Shaping a minibinder against a leucine-responsive regulatory protein

The starting design was a helical minibinder of 68 residues, and it sat against a largely helical patch of the leucine-responsive regulatory protein from Rhodobacterales. Every structure and every effect on binding described here was computed, and none was measured.

Here is the target: MLDVTDRRILRVFQSNPSLSMSDLAALAGTTPAVLSRRLSRLRDTYVLLGQEALIDWSSLGYSVEVSLRVALDKTQATAFEVFCAAARLVPEVTEIQSFLGRVDIRLSVIARDMAHYQSIYRNHILALPHIADIEALMHVARIKSDEVLPV

And here is the starting binder: SKARDIFEFLIKIAREGKFEILRQFSAWAQQRLKEIAEDMIENWDLTPEEIELLRQIIEKLEEILAEQ

Co-folded model of the target and the binder:
């Protein structure tokens, strides 16, 4: 289980991933040696999964973002596996999430504009195997985007 | 990249002998999978077994695509 020190380290690291080990340790109220050992264990136990660059897609010309809710036709046992493999091939699909419930999968799709999105949808999304139903949710505004651990 | 996930999928299919799964993909996706498998053989550090498995995938995809 994660103790109080682990939780402090994760919060400080998430907010300050580029700081030195000594600066991170100071913010977390520990030593660089303890910090290093704890981070290594958190990585090895898959609590700390890694780091990602956050890139503003709008600055690269992608002004449209759509969330697709997909229900699969699971007549064939391989439907889920094959759908996901096919969806991974679509460059504009940036995220694939699986669910338990009426919706089986959510796809995140980015596009330059609505015409580009419609082309992706017609040519690549509708060609995905084993679709029973799709519902599109167009992104309008981002109201909250806080990636800090609630402590 | 998701290239590792695609690799693991192809290797699993080939190890299990379930090549008919490849017919469930569109022709576009079949061509993409073939190109990806060819790139992996050329550019990835693969074992001889893994190379052979991917070659079997490519051969099956060529067969399926030729039926068009």
């Amino acid at each position: 289980m994660l103790d109080v020190t682990d939780r402090r380290i994760l919060r400080v690291f998430q907010s300050n991933p580029s700081l030195s080990m000594s600066d991170l340790a100071a913010l977390a109220g520990t030593t660089p040696a303890v910090l290093s050992r704890r981070l290594s264990r958190l990585r090895d136990t898959y609590v700390l999964l890694g780091q990602e660059a956050l890139i503003d897609w709008s600055s690269l010309g992608y002004s449209v973002e759509v969330s697709l809710r997909v229900a699969l036709d699971k007549t064939q046992a391989t439907a889920f596996e094959v759908f996901c493999a096919a969806a991974r091939l679509v460059p504009e699909v940036t995220e694939i999430q699986s669910f338990l419930g009426r919706v089986d999968i959510r796809l995140s799709v980015i596009a330059r504009d609505m015409a580009h999105y419609q082309s992706i949808y017609r040519n690549h999304i509708l060609a995905l195997p084993h679709i029973a139903d799709i519902e599109a949710l167009m992104h309008v505004a981002r109201i909250k985007s806080d990636e800090v651990l609630p402590v | 990249s998701k290239a590792r996930d695609i690799f693991e999928f192809l290797i699993k299919i080939a190890r299990e002998g379930k090549f008919e799964i490849l017919r469930q993909f569109s022709a576009w996706a079949q061509q993409r999978l073939k190109e990806i498998a060819e790139d992996m053989i050329e550019n990835w550090d693969l074992t001889p077994e893994e190379i052979e498995l991917l070659r079997q995938i490519i051969e099956k995809l060529e067969e399926i695509l030729a039926e068009q």

Along the binder's first helix, D5 and K12 formed salt bridges with target R88 and E81, respectively. Binder I6 also leaned on R88, and F9 lay over target E81 and A85. Further along, binder I21 met target T78, Q24 hydrogen-bonded to target Q76, T78 and H130, and F25 covered target V82, A85 and A86. From the third helix, W28 rested against target L89, V90 and H124, with L33 also on L89. Each trial added mutations to the best design so far, which I'll call the template.

Trial 1, I6F+F9Y+A29D+L33W, left the binder's predicted hold on the target far looser than the template's. It enlarged the side chains facing target R88, A85 and L89, and put a charge at binder position 29, beside the hydrophobic L89. Crowding or a poorly solvated charge could have been responsible, but the variant could not be placed reliably, so both remained guesses.

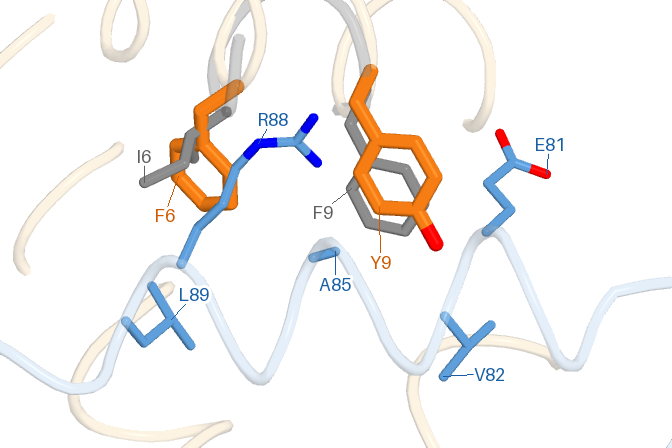
F9Y and I6F are laid onto the template's pose near target E81, A85 and R88, with old side chains gray, new ones orange and target residues blue. Dashes in these pictures mark polar contacts in a single prediction; the text follows the consensus of the predictions, so the two can differ.

In trial 2, F25V+A29I+R32W+L33F was a large predicted loss for binding. Valine removed the ring that had covered target V82, A85 and A86, while the other mutations gathered bulky hydrophobic groups around target L89. No dependable pose emerged. Perhaps one part of the interface was hollowed out and another overfilled.

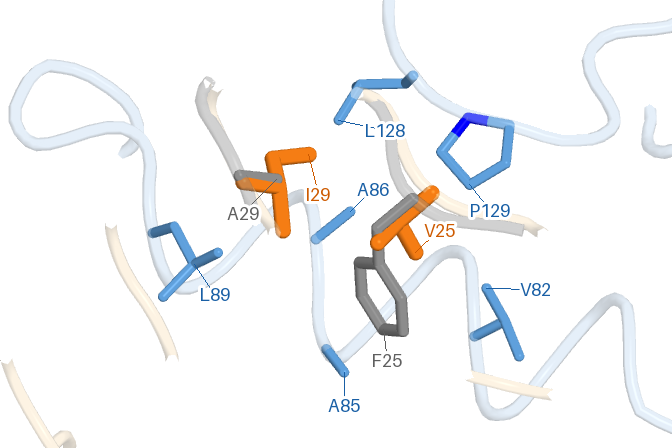
F25V and A29I are overlaid on the template's pose beside target V82, A85, A86 and L89.

Trial 3 looked at D5A+F25V, and the prediction was reduced binding. Alanine could not keep the salt bridge to target R88, and valine offered less surface than phenylalanine to the patch around target V82. Either could have mattered, and the binder's placement was too uncertain to say more.

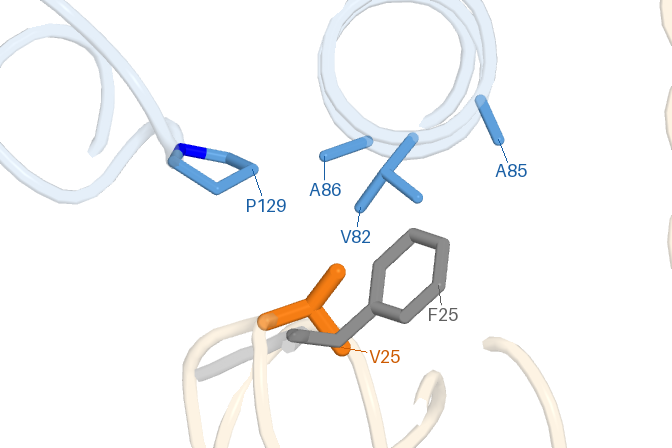
F25V is shown with target V82, A85, A86 and P129.

In trial 4, the binder with A3D+Q24E was a stronger predicted hit than the template. Binder position 3 made no lasting contact before or after. E24 kept the hydrogen bond to target H130 but gave up those to Q76 and T78, along with packing against V82. Elsewhere, binder K2 reached target R88, and W28 reached target P91. These contacts did not clearly explain the gain. Both mutations were carried forward.

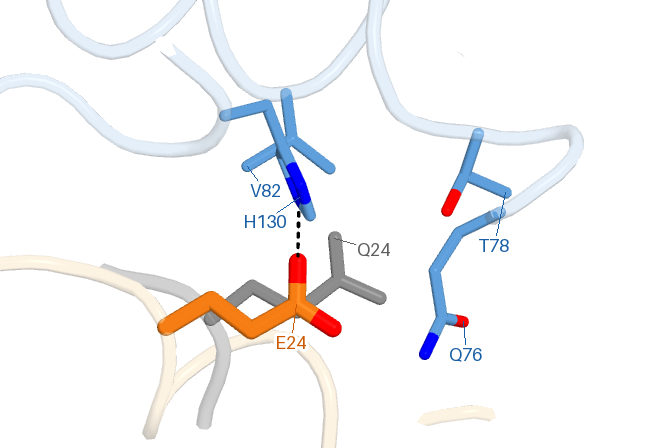
Q24E appears among target Q76, T78, V82 and H130.

Trial 5, W28Q+L33F, loosened the modelled grip. The tryptophan had spanned target L89, V90, P91 and H124, whereas glutamine only grazed N123 and H124. Binder F33 kept target L89 and added A85, and E24 and R32 gained contacts, though F9 slipped off target V82. The additions plausibly fell short of replacing a broad aromatic surface.

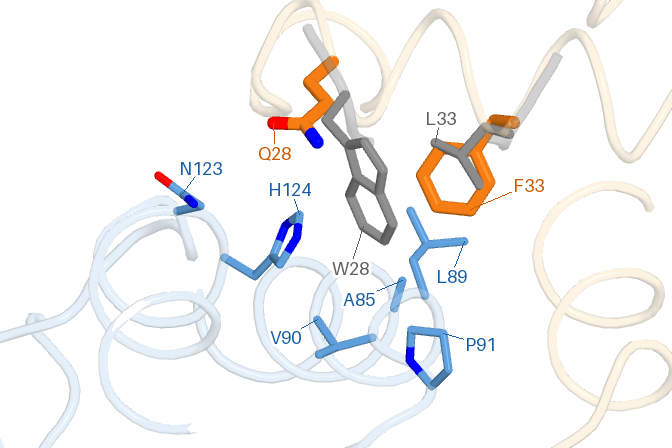
W28Q and L33F are drawn with target A85, L89, V90, P91 and H124.

In trial 6, K2D+I6W+I21L+F25I was computed to be a heavy loss. It put an acid where binder K2 had met target R88, a very large ring where I6 had fitted against R88 and L89, and a branched chain in place of the flat F25. Binder I21 had only brushed target T78 and V82. Without a trustworthy pose, no single mutation could be blamed.

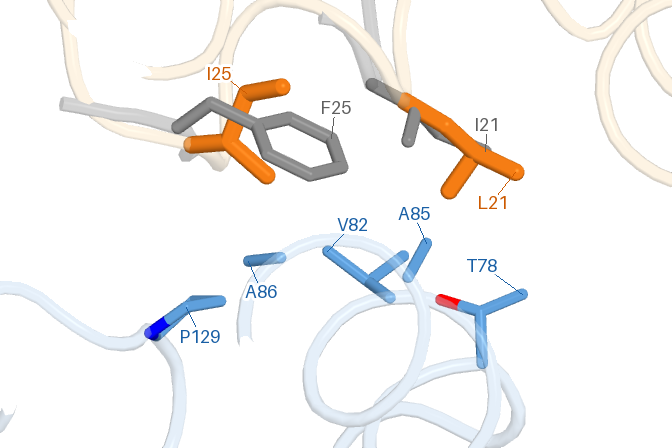
F25I and I21L are shown near target T78, V82, A85 and A86.

Trial 7 brought D5P+I6L+F25Y+A29Y, and the computed call was enhanced binding. Binder A29 had hardly reached target L89, but Y29 nestled among A86, L89, V90, H124, A127 and L128 and hydrogen-bonded to the backbone of H124. Binder Y25 kept target V82 and A86, traded A85 for P129, and bonded to the backbone of V82. Tyrosine seemed well matched to this surface, offering a ring to the hydrophobic side chains and a hydroxyl to the exposed backbone.

Meanwhile, binder L6 moved onto target A85, and P5 stayed against target R88 while D3 took over the salt bridge. Binder K2 let go of R88, and W28 of target L89 and V90. The four mutations shared the credit, and all entered the template.

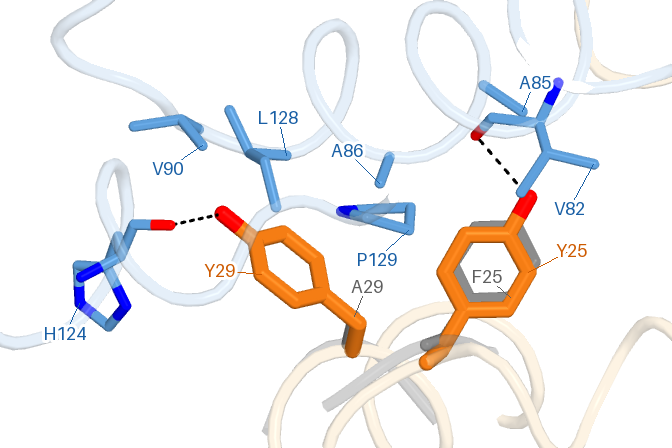
A29Y and F25Y appear with target V82, A86, V90, H124, L128 and P129.

In trial 8, the binder with L6K+Y29R was predicted to be a much weaker hit. Positive charges replaced both the leucine on target A85 and the tyrosine lodged among target A86, L89 and L128. The complex could not be modelled with confidence, but such nonpolar surroundings would probably do little to repay a charge for losing its water.

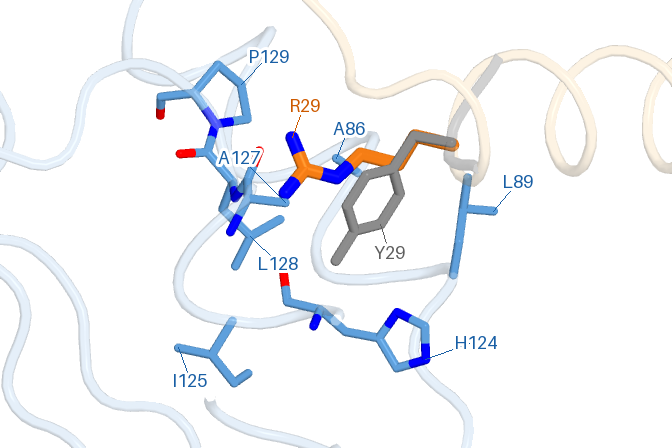
Y29R is superimposed on the template's pose among target A86, L89, H124 and L128.

Trial 9, I21L+I36T, tightened the predicted hold. Where isoleucine had skimmed target T78 and V82, binder L21 settled against both, perhaps because leucine branches farther from the backbone. Binder position 36 stayed at the fringe of target L89. Elsewhere, binder L6 gained packing with L89, and R32 bonded to that residue's backbone. This variant became the template.

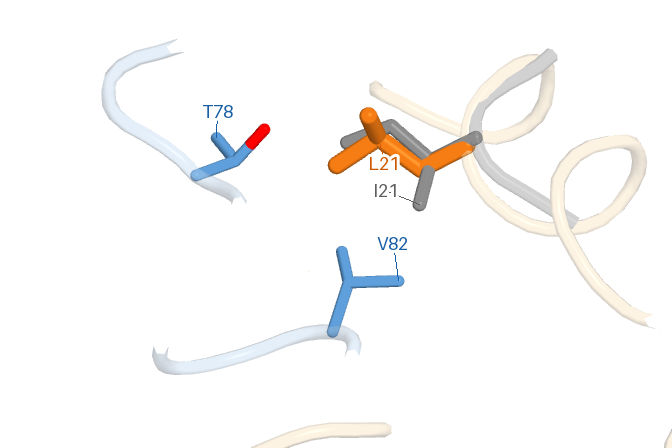
I21L is shown beside target T78 and V82.

In trial 10, L6Q+E24P was a major loss for modelled binding. Binder Q6 made hydrogen bonds to target R88 and the backbone of A85, yet lost leucine's contact with L89, and neighbouring P5 came away from R88. Proline at binder position 24 dropped the bond to target H130 and may have strained the second helix. New hydrogen bonds, then, did not guarantee a better design.

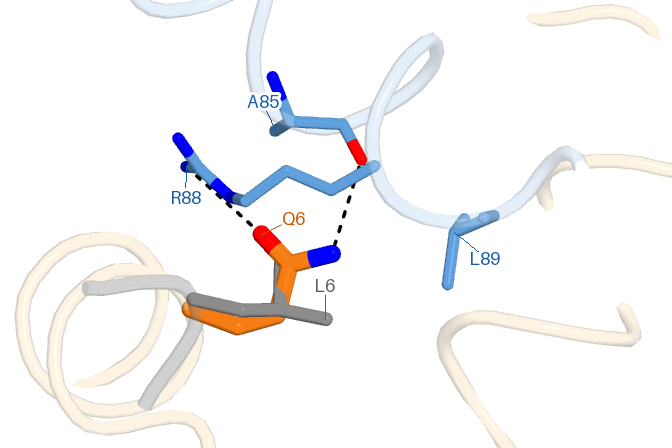
L6Q is drawn with target A85, R88 and L89.

Trial 11 examined F9M+R32K, with sharply reduced binding as the prediction. Methionine kept target E81 and A85 but missed V82, and lysine lay against target L89 without arginine's backbone hydrogen bond. Binder K12 also lost its salt bridge to E81, and L21 its contact with V82. The rigid ring of F9 may have helped seat those neighbours.

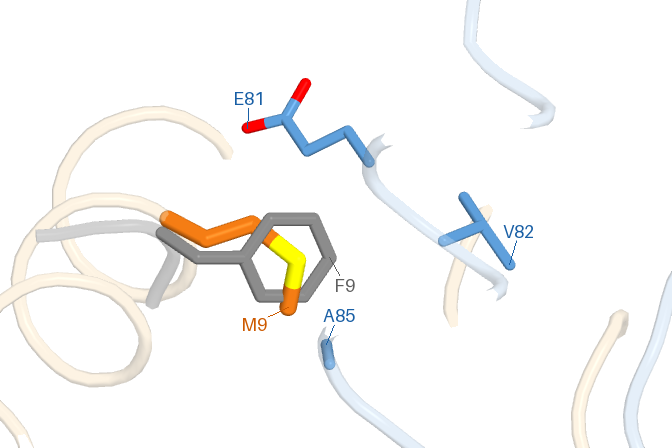
F9M appears next to target E81, V82 and A85.

In trial 12, the binder with Y29R+R32E came out as a far weaker computed hit. Both replaced side chains had hydrogen-bonded to the target backbone, at H124 and L89, and the tyrosine had supplied broad packing too. No reliable pose was found. As in trial 8, arginine in a hydrophobic site was a reasonable suspect, though again it had company.

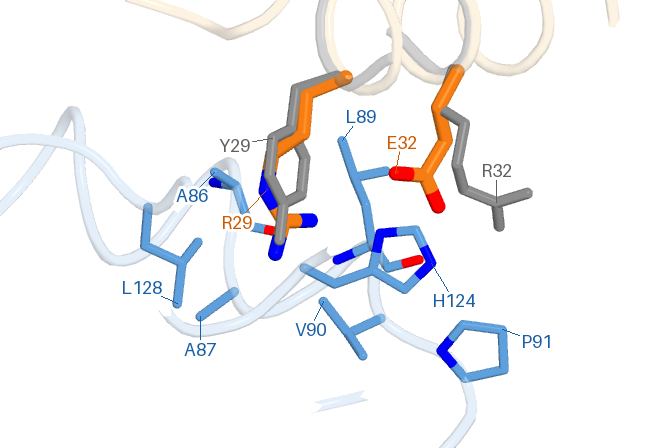
Y29R and R32E are laid onto the template's pose near target A86, L89, V90 and H124.

Trial 13, D3Q+L21T, left the expected grip much looser. Neutral glutamine lost the salt bridge and packing that binder D3 had made with target R88. The shorter, more polar threonine left target T78 and scarcely reached V82. Two separate parts of the interface thus thinned together, and new packing of binder R32 against target L89 apparently could not compensate.

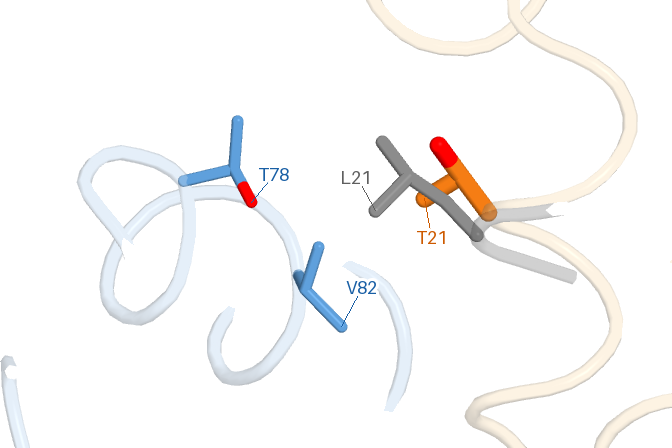
L21T is shown with target T78 and V82.

In trial 14, D3A+L21I was a large computed setback for binding. Alanine lost hold of target R88, although binder K2 picked up a backbone hydrogen bond to it. Isoleucine returned to a glancing contact with target T78 and V82. Since it is about as hydrophobic as leucine, shape seemed to matter here, but its effect could not be separated from the missing salt bridge.

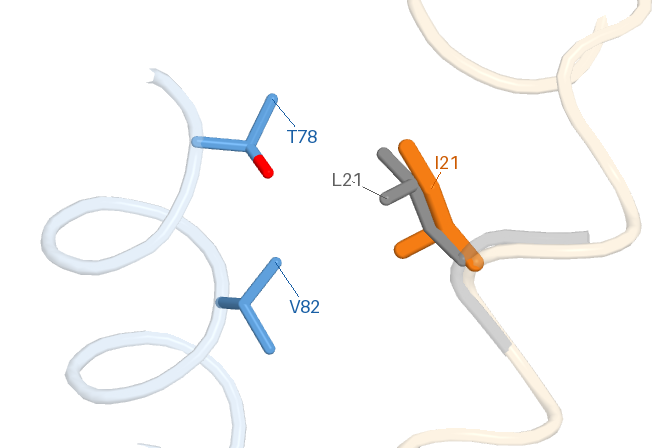
L21I is drawn beside target T78 and V82.

Trial 15 turned to D3N+L21Y+Y29F+R32K, and the predicted verdict was greatly reduced binding. The binder shifted on the target. Its F29, lacking the hydroxyl, lost the bond to the backbone of target H124 and lay against V82, A86 and P129. Binder N3 lost target R88, Y21 merely grazed target Q76, and K32 touched target L89 without a hydrogen bond. With so much moving, the hydroxyl's own contribution remained unknown.

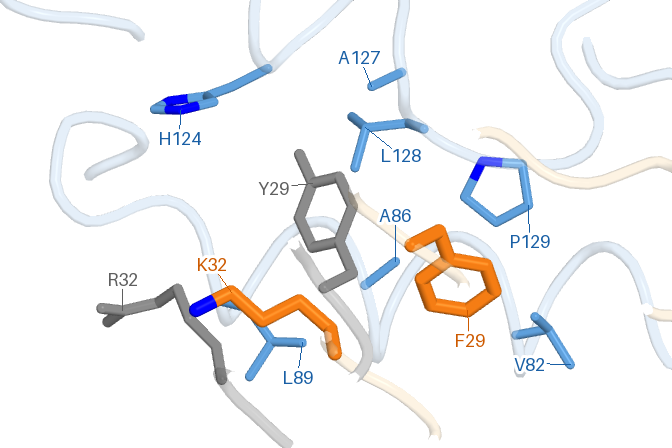
Y29F and R32K appear with target V82, A86, L89, H124 and P129.

In trial 16, the binder with D3N+K12E+E24I+L33Y was modelled as a much poorer hit. The mutations removed the charged partners of target R88 and H130, set an acid opposite target E81, and enlarged the side chain on target L89. Lost pairing and charge repulsion were plausible causes, though the pose was too doubtful to confirm them.

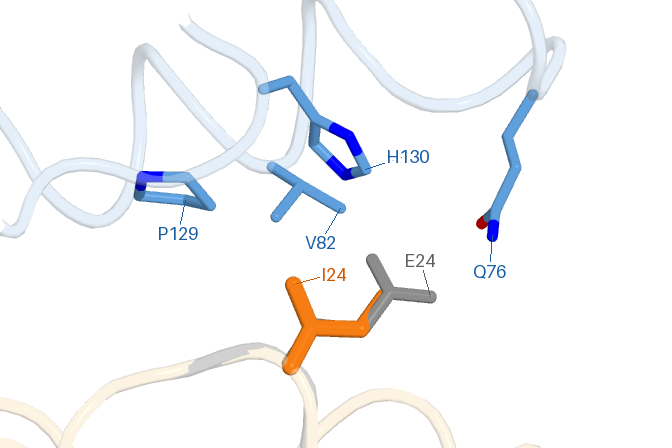
E24I is shown near target Q76, V82, P129 and H130.

Trial 17, K12R+E24D, left the predicted hold about as it was. Arginine preserved the salt bridge to target E81, and aspartate kept the hydrogen bond to target H130 while adding contact with V82. Each mutation conserved both charge and partner, which likely explained the tolerance. The template stayed unchanged.

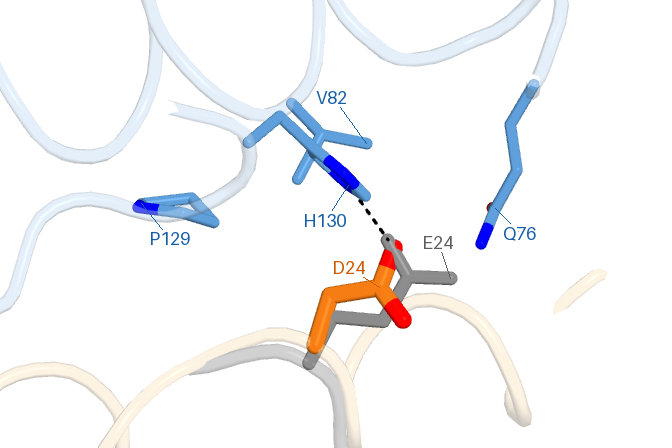
E24D is drawn among target Q76, V82, P129 and H130.

In trial 18, D3A+E24Q+Y29A+T36D was a steep loss for predicted binding. Alanine at binder position 29 vacated the site between target A86, H124 and L128, and A3 gave up the salt bridge to target R88. Binder D36 remained peripheral. Binder Q24 bonded to target Q76 as well as H130, and W28 returned to target L89 and V90, but these gains seemed too small to cover the losses.

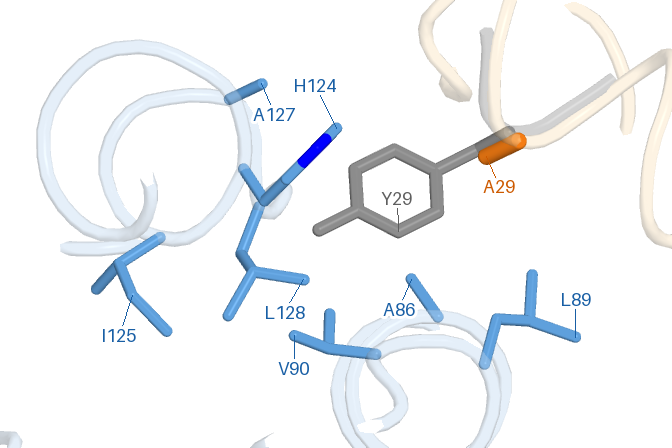
Y29A appears with target A86, L89, V90, H124 and L128.

Trial 19 tested F9T+Y25W, and the computed result was much weaker binding. Tryptophan kept the tyrosine's contacts, including the hydrogen bond to the backbone of target V82, and added A85. Threonine retained only target E81, losing V82 and A85, and binder L21 also left V82. The contacts pointed toward the missing F9 ring, although the tryptophan's bulk could have contributed.

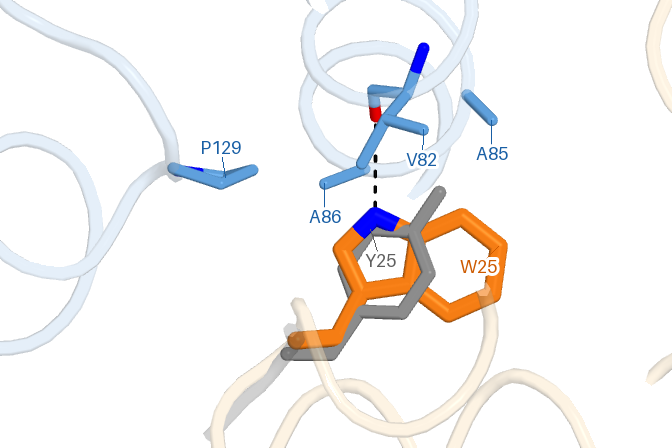
Y25W is shown beside target V82, A85, A86 and P129.

The best design overall was therefore the one from trial 9, which carried A3D+D5P+I6L+I21L+Q24E+F25Y+A29Y+I36T. Its interface was modelled with confidence, and it was predicted to bind far better than the starting design.

Here is its sequence: SKDRPLFEFLIKIAREGKFELLREYSAWYQQRLKETAEDMIENWDLTPEEIELLRQIIEKLEEILAEQ

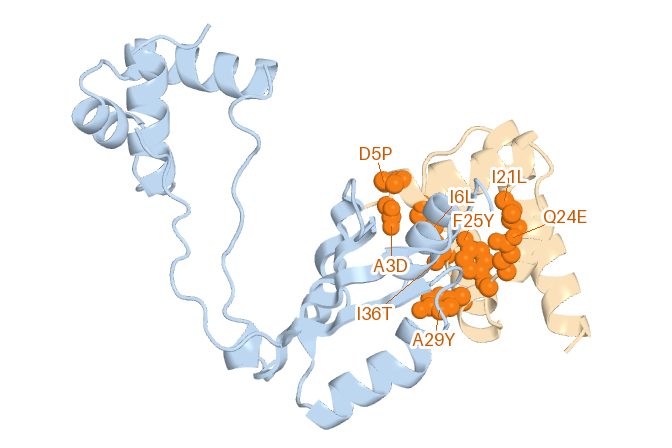
The whole final complex is shown with the target pale blue, the binder pale orange and the side chains that differ from the start as orange spheres.

So what did this target want from a binder? At the centre, the predictions favored aromatic rings on its hydrophobic surface. Binder Y29 filled the site around target A86, L89 and L128, Y25 lay by target V82 and P129, and both hydrogen-bonded to the backbone. Binder F9 covered target E81, V82 and A85, and W28 rested on target H124. Around those rings, the predictions favored leucines, with binder L6 and L33 against target L89 and L21 against target T78 and V82.

At the rim, they favored matched polar partners: an acid at binder position 3 for target R88, lysine or arginine at 12 for target E81, glutamate or aspartate at 24 for target H130, and arginine at 32 for the backbone of target L89. Because mutations always came in groups, these preferences were inferences. With that caution, the predictions argued against shrinking the central rings, putting charged or polar chains in place of binder L6, putting a charge at 29, forcing rings into positions 6, 21 or 33, and stripping the rim of its salt bridges.